Student: The target is an Lrp/AsnC family transcriptional regulator from the TACK group, possibly just one domain of it: MVDVVNAVILIKAVPTKQDELINKIKATENVKKVYPCYGRFDIVAFIEVPDVKEVSLLSLKINSMEGVRSTETLIEA

The starting design is a 74-residue minibinder: SVARAINFLKRVVRRLAIDNGLNPDELLPKFSARLEEEIEKNGAKSSREIMEVGWDVIAEVMEEGEAAKAAAAQ

How does it sit?

Tutor: All the structures and outcomes we discuss are computed, not measured. The binder lays helices 1 and 3 across the target's strands and nearby loops. On helix 1, F8, V12 and L16 cover a largely hydrophobic surface that includes target V8, V44 and L74. Binder R15 pairs with target E72, while R11, D19 and N20 hydrogen-bond to the target's backbone. On helix 3, W55 lies on target V8 and F46, and R48, E52 and D56 form salt bridges with target E48, K32 and K33, respectively. Each mutant is compared with the parent, the best design up to that point.

Student: What does A59M do, on helix 3?

Tutor: Predicted binding is about the same, so the parent stays. Alanine rests on target Y35, and the longer methionine also reaches target F46. There seems to be room for it, but the extra packing brings no evident gain.

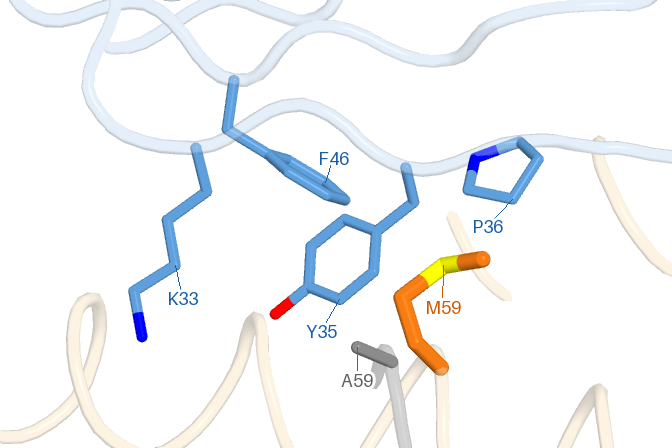
A59M near target Y35 and F46, with the old side chain in gray, the new one in orange and target residues in blue. These views use one predicted model apiece and draw its polar contacts as dashes; some don't hold up in repeat predictions, and the text doesn't count them.

Student: And E66H, further along that helix?

Tutor: The mutant ranks level with the parent and is not kept. Glutamate has no steady contact with the target, whereas histidine lies against target Y38. Two rings can pack well together, but this loop contact appears to add little.

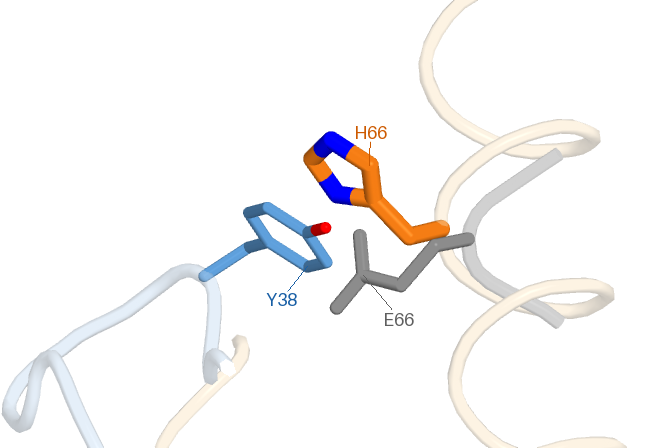
E66H beside target Y38.

Student: What about R48N, also on helix 3?

Tutor: Computed binding hardly moves, and arginine stays. Its salt bridge to target E48 disappears, and the shorter asparagine only grazes target V4 and E48. That suggests the bridge is dispensable, as charge pairs exposed to water often are.

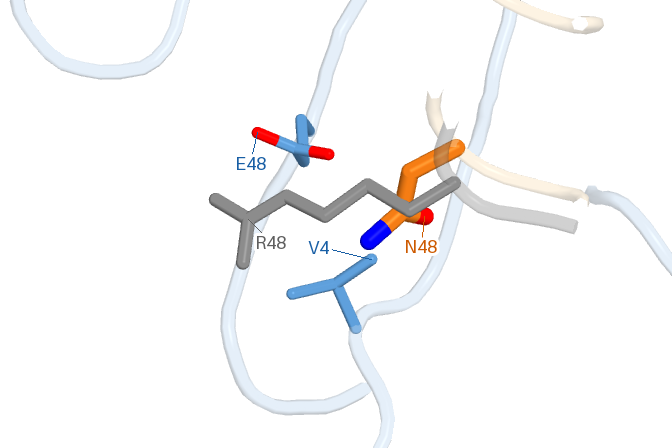
R48N with target V4 and E48.

Student: How does L16R fare on helix 1?

Tutor: Predicted binding is weaker, so the swap is dropped. Leucine packs against target V44, while arginine lies on target C37 instead. Binder E66 gains contact with target Y38, but the backbone hydrogen bond between binder D19 and target R40 is lost. A charged group probably suits this hydrophobic spot poorly.

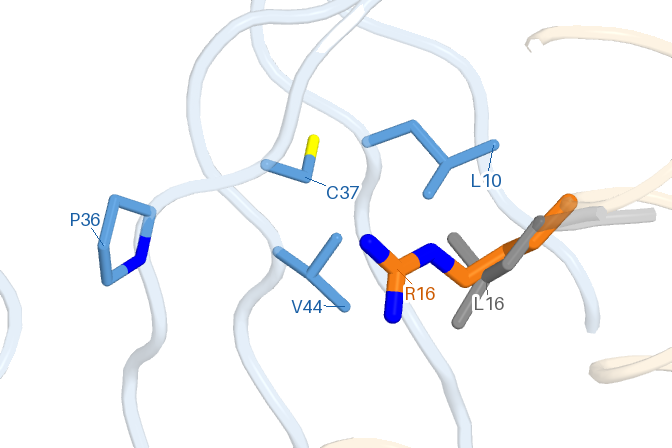
L16R among target L10, C37 and V44.

Student: Suppose we combine F8A+R11N+R15L+M62A.

Tutor: That mutant is far less likely to bind, by the model, and is discarded. It has no reliable placement on the target. In the parent, F8 nestles among target N6, A7, V8 and L74 through E76, R11 bonds to the backbone of target I75, and R15 pairs with target E72. Only M62 lacks a steady contact. Stripping so much from helix 1 is a plausible cause, but we cannot single out one swap.

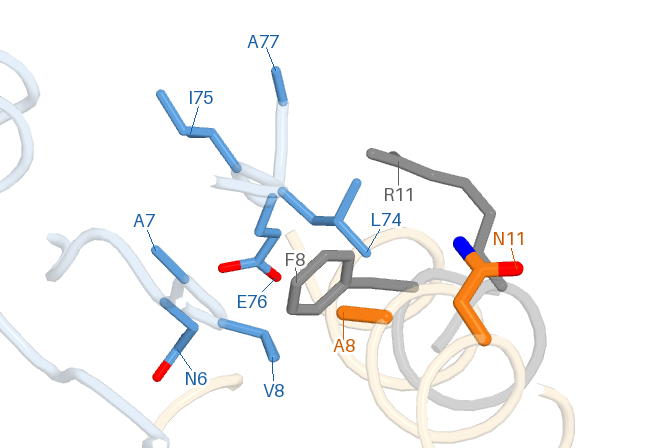
F8A and R11N with target N6, V8, L74, I75 and E76.

Student: What happens with A5I, near the start of helix 1?

Tutor: It ranks lower, and alanine stays. Alanine brushes target E76, and isoleucine only brushes that residue and target N6. Farther off, binder E66 meets target Y38 and binder D19 loses its backbone bond to target R40. The added bulk might shift the helix, though the local contacts don't explain the drop.

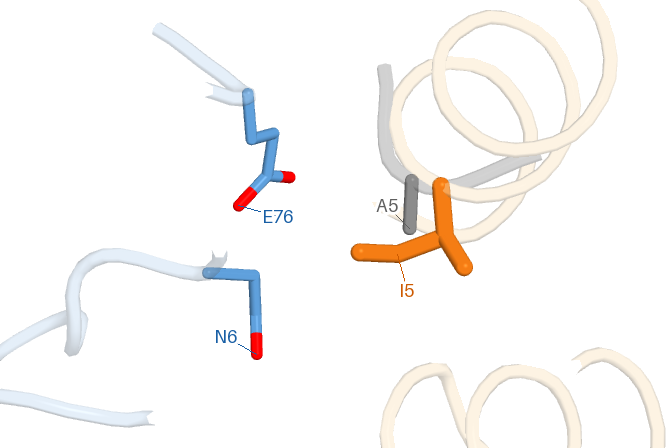
A5I next to target N6 and E76.

Student: And W55Q, on helix 3?

Tutor: The modelled interaction gets stronger, and this mutant becomes the parent. Tryptophan covers target V8 and F46. Glutamine keeps the F46 contact and lies against target K33, while binder I58 now reaches target F46 and binder R4 meets target E76. My inference is that a slimmer, polar side chain suits this border between an aromatic ring and lysines, letting its neighbors settle in.

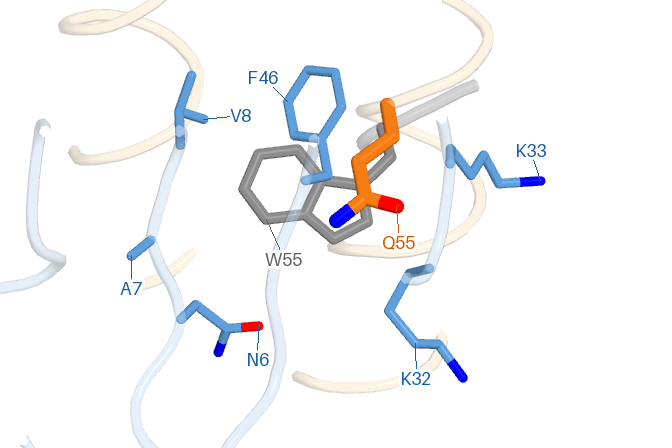
W55Q with target V8, K33 and F46.

Student: From there, what does R4K+F8I+R48S+M51K give?

Tutor: Computed binding goes down sharply, and the parent stands. The model cannot settle on how this mutant docks, so there are no new contacts to compare. The swaps alter the packing of R4 on target E76 and A77, the broad footprint of F8, the bridge from R48 to target E48, and the packing of M51 on target N6. Both mutants that lose their placement replace F8, which makes it a suspect without isolating it.

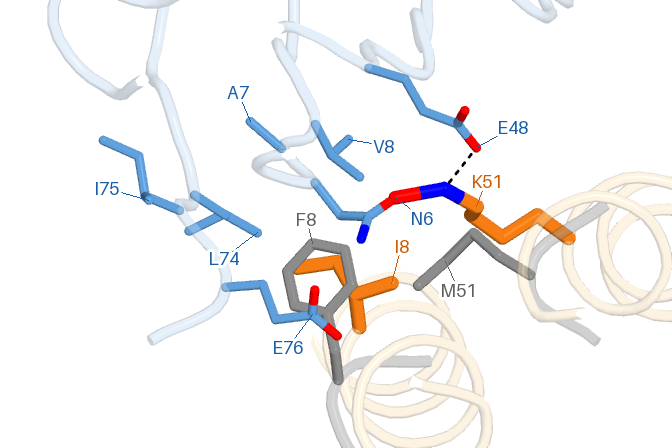
F8I and M51K near target N6, V8, E48 and L74.

Student: What does E66H do now that the parent carries Q55?

Tutor: The ranking is essentially unchanged, so it is not adopted. Histidine turns a glancing touch on target Y38 into real packing, and binder N20 also gains packing and a backbone hydrogen bond with that tyrosine. More contacts need not mean stronger predicted binding.

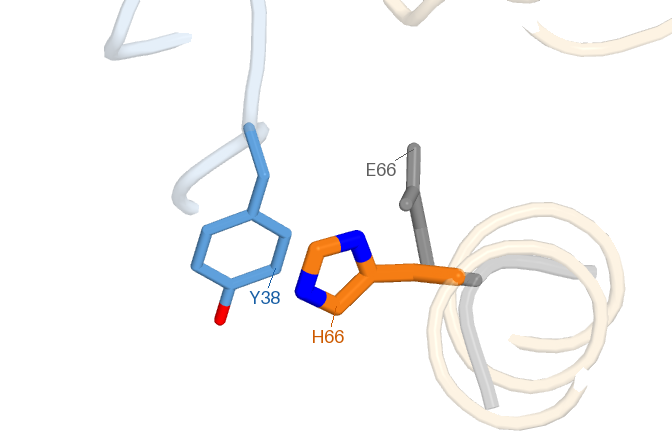
E66H and target Y38, in the design carrying Q55.

Student: How about R15W, on helix 1?

Tutor: Predicted binding is much weaker, and arginine is retained. It packs on target L10 and L74 and forms a salt bridge with target E72, despite the like charge of target R40 nearby. Tryptophan touches L10, L74 and E72 but cannot pair charges. Binder R11 and D19 also lose their bonds to the target's backbone, and binder L16 moves from target V44 to L10. The rigid ring probably both sacrifices the bridge and unseats the helix.

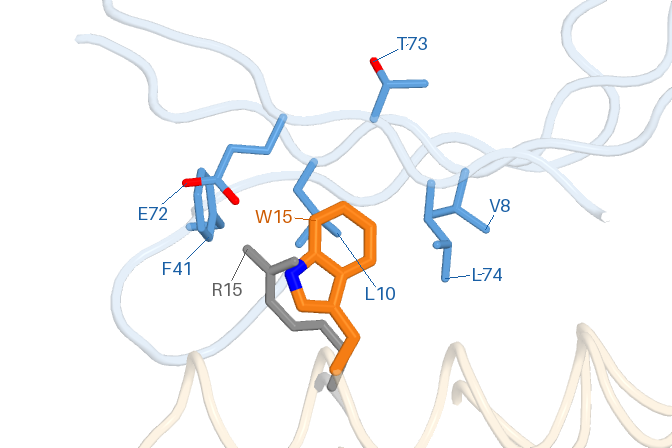
R15W with target L10, E72 and L74.

Student: Take A5F+L16Q+R48N+I58S. What comes of that?

Tutor: It ranks far below the parent and is set aside. F5 gains packing on target N6 and E76, but Q16 merely skims target L10, C37 and V44, where leucine sat firmly on V44. N48 loses the bridge to target E48, and S58 loses contact with target F46. Thinner hydrophobic packing may be responsible. Other swaps at binder positions 5 and 16 each lower the ranking alone, so several changes could share the blame.

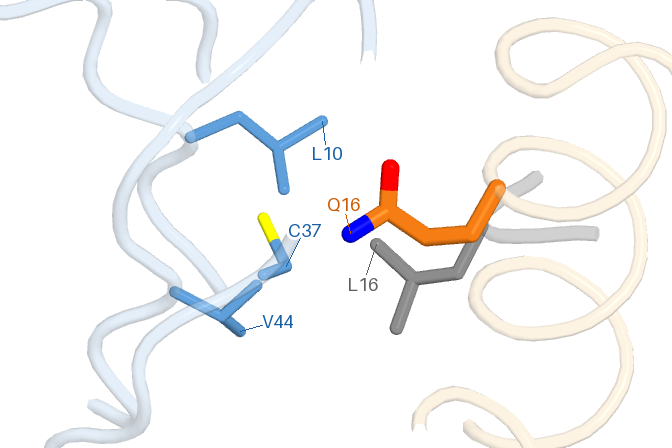
L16Q near target L10, C37 and V44.

Student: What about N20A, on helix 1?

Tutor: By the model, this mutant is more likely to bind, and it takes over as parent. Asparagine hydrogen-bonds to the backbone of target G39, while alanine only grazes target Y38 and G39. Binder L16 shifts from target V44 to C37, binder E66 packs on target Y38, and binder D19 loses its salt bridge with target R40. These contacts don't readily explain the gain. Perhaps alanine helps because it favors a helix more than asparagine does.

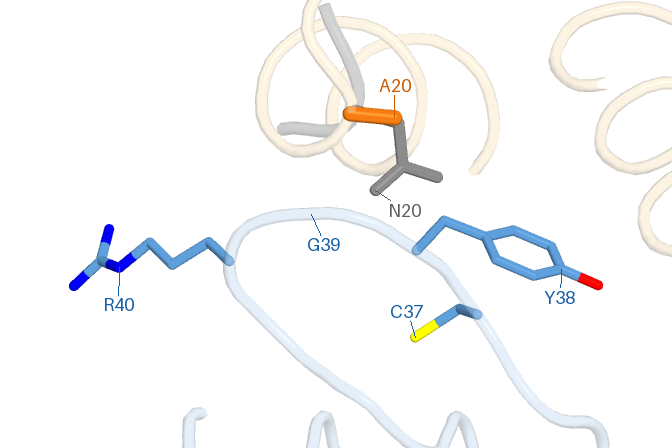
N20A beside target Y38, G39 and R40.

Student: And E52D+Q55D+E66H+A70K, all on helix 3?

Tutor: Computed binding holds about steady, so none is carried forward. E52 pairs with target K33 in this parent. D52 pairs with target K32 instead and makes a backbone hydrogen bond with K33, but sits near the like charge of target E48. D55 also pairs with target K32 and still touches F46. H66 keeps the contact with target Y38, and position 70 has no steady contact either way. The lysine patch seems to accept several arrangements of polar partners.

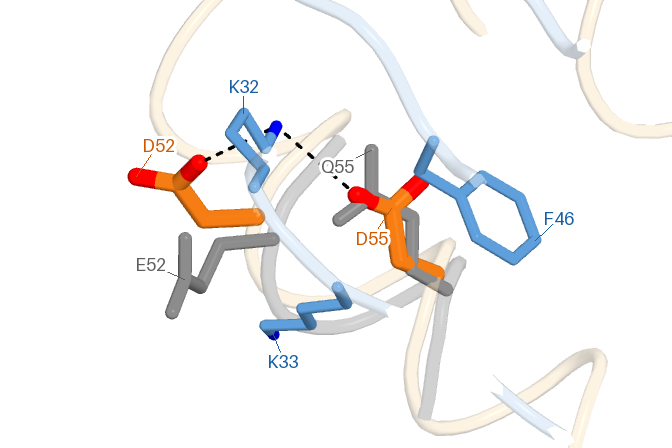
Q55D and E52D with target K32, K33 and F46.

Student: What does V12T do on helix 1?

Tutor: The modelled interaction is about as strong as before, and valine stays. Both side chains pack on target V8 and F46, and the mutant adds a bridge from binder E52 to target K32. Threonine has nearly the shape of valine, which probably explains why it is tolerated.

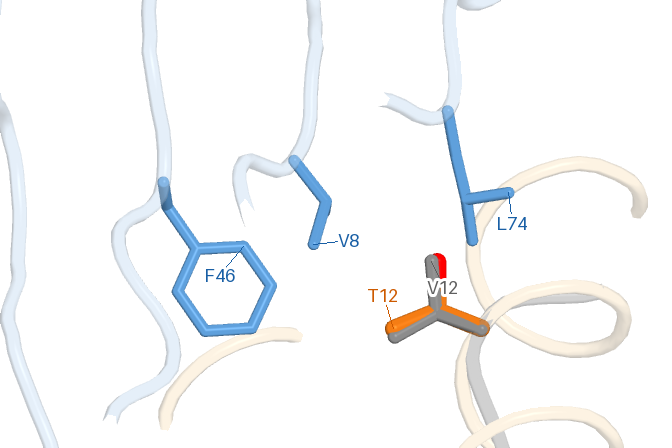
V12T against target V8 and F46.

Student: How does A20Q compare?

Tutor: It ranks alongside the parent, which keeps its alanine. Glutamine packs on target Y38, where alanine makes only a light touch. So the earlier gain is unlikely to come from small size alone. Glutamine is also comfortable in a helix, which fits the idea that asparagine is the awkward residue here.

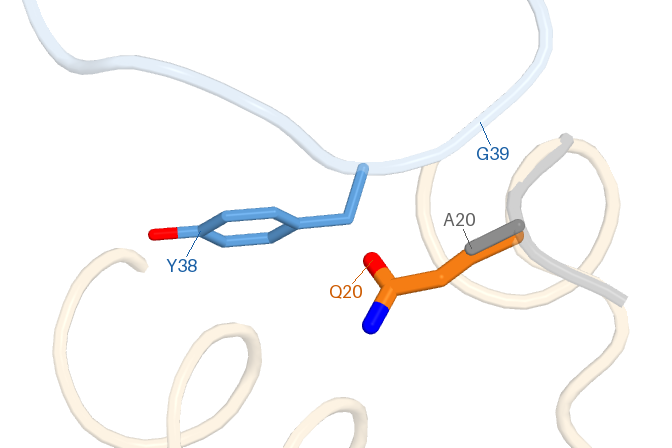
A20Q with target Y38 and G39.

Student: And R15Y?

Tutor: Computed binding goes down, so the swap is rejected. Tyrosine keeps the packing on target L10 and L74, but offers target E72 a hydrogen bond in place of a salt bridge. Binder L16 leaves target C37, and binder D19 trades its backbone-to-backbone bond with target R40 for a different bond to that backbone. Both aromatic swaps suggest that this site prefers a flexible chain with a positive tip.

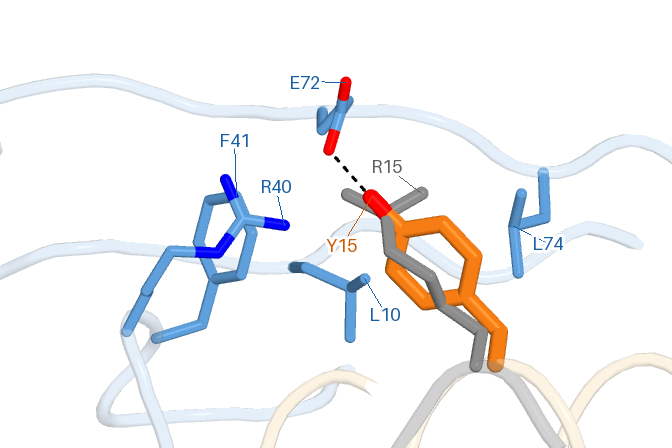
R15Y among target L10, E72 and L74.

Student: What happens with Q55E?

Tutor: There is no real change in predicted binding, and glutamine remains. Glutamate preserves the packing on target K33 and F46, and both it and binder E52 gain bridges to target K32. The charge evidently fits, though the cost of pulling it from water may offset the pairing.

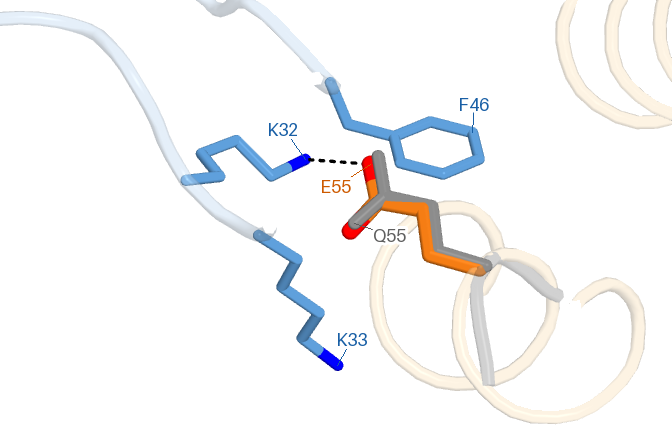
Q55E with target K32, K33 and F46.

Student: What about D19A+E52S+A59M+E66H?

Tutor: This mutant ranks higher and becomes the parent. A19 keeps the backbone bond to target R40 and packs on target F41 instead of R40. S52 replaces the salt bridge to target K33 with hydrogen bonds, M59 spreads from target Y35 onto V44 and F46, and H66 stays on target Y38. Binder L16 now packs on target L10 and V44, and binder R15 moves from target L10 to F41, while binder F8 loses target V8 and binder V12 loses target F46.

Better hydrophobic coverage may contribute, but no single swap earns the credit. A59M and E66H make little difference alone in earlier parents, and the other two are never tried separately.

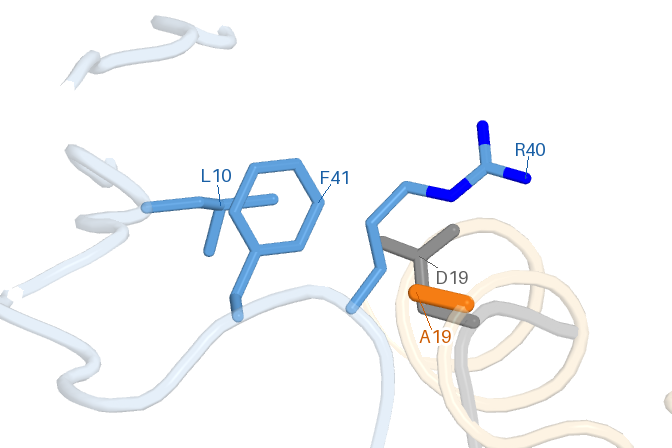
D19A with target L10, R40 and F41.

Student: And V12T in this parent?

Tutor: Predicted binding stays much the same, so valine is kept. It packs on target V8, whereas threonine only brushes target V8, F46 and L74. Binder F8 regains contact with target V8, which may compensate.

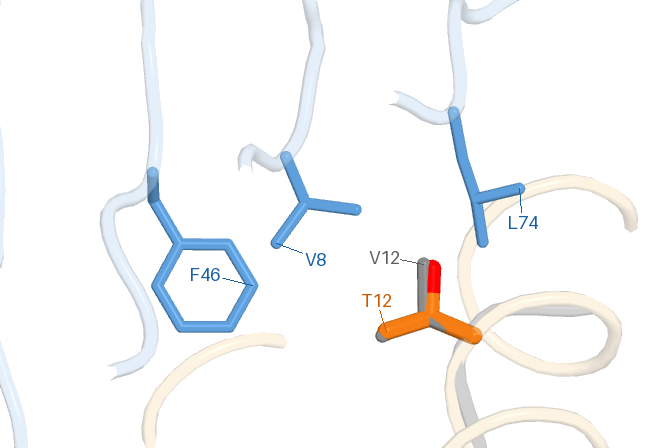
V12T near target V8, F46 and L74.

Student: Which design comes out best overall?

Tutor: The one carrying D19A+N20A+E52S+W55Q+A59M+E66H. It ranks far above the start, and the model is confident of its interface. Its sequence is: SVARAINFLKRVVRRLAIAAGLNPDELLPKFSARLEEEIEKNGAKSSREIMSVGQDVIMEVMEEGHAAKAAAAQ

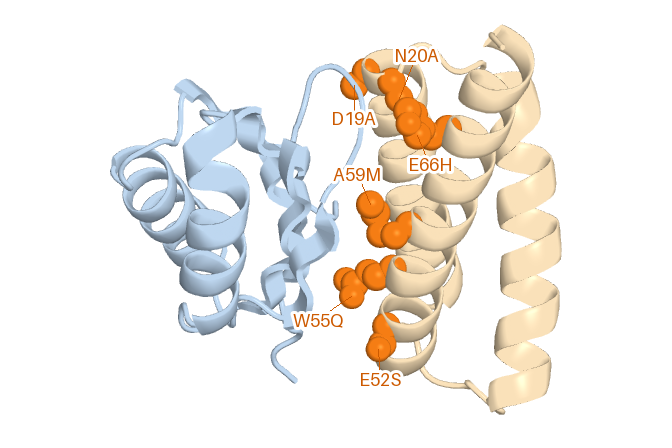
The final complex, with the target in pale blue, the binder in pale orange and side chains that differ from the start as orange spheres.

Student: So what does this target want from a binder?

Tutor: The predictions favor a helix 1 with arginine at position 15, pairing with target E72, and hydrophobic leucine at 16, against target L10 and V44. The best design also keeps F8 against target N6 and L74, R11 bonded to the backbone of target I75, and a backbone bond from position 19 to target R40, though none of these is tested alone. Position 12 accepts valine or threonine, and position 20 does better with alanine or glutamine than with asparagine.

On helix 3, the predictions favor polar glutamine or glutamate at 55, between target F46 and the lysines. M59 on target Y35, V44 and F46, S52 at target K33 and H66 on target Y38 are supported as part of a set that includes A19. Individual salt bridges from this helix seem to matter little.

The things to avoid, by the model, are aromatic rings at 15, arginine at 16, extra bulk at 5, tryptophan at 55, and combinations that replace F8 along with other contacting residues.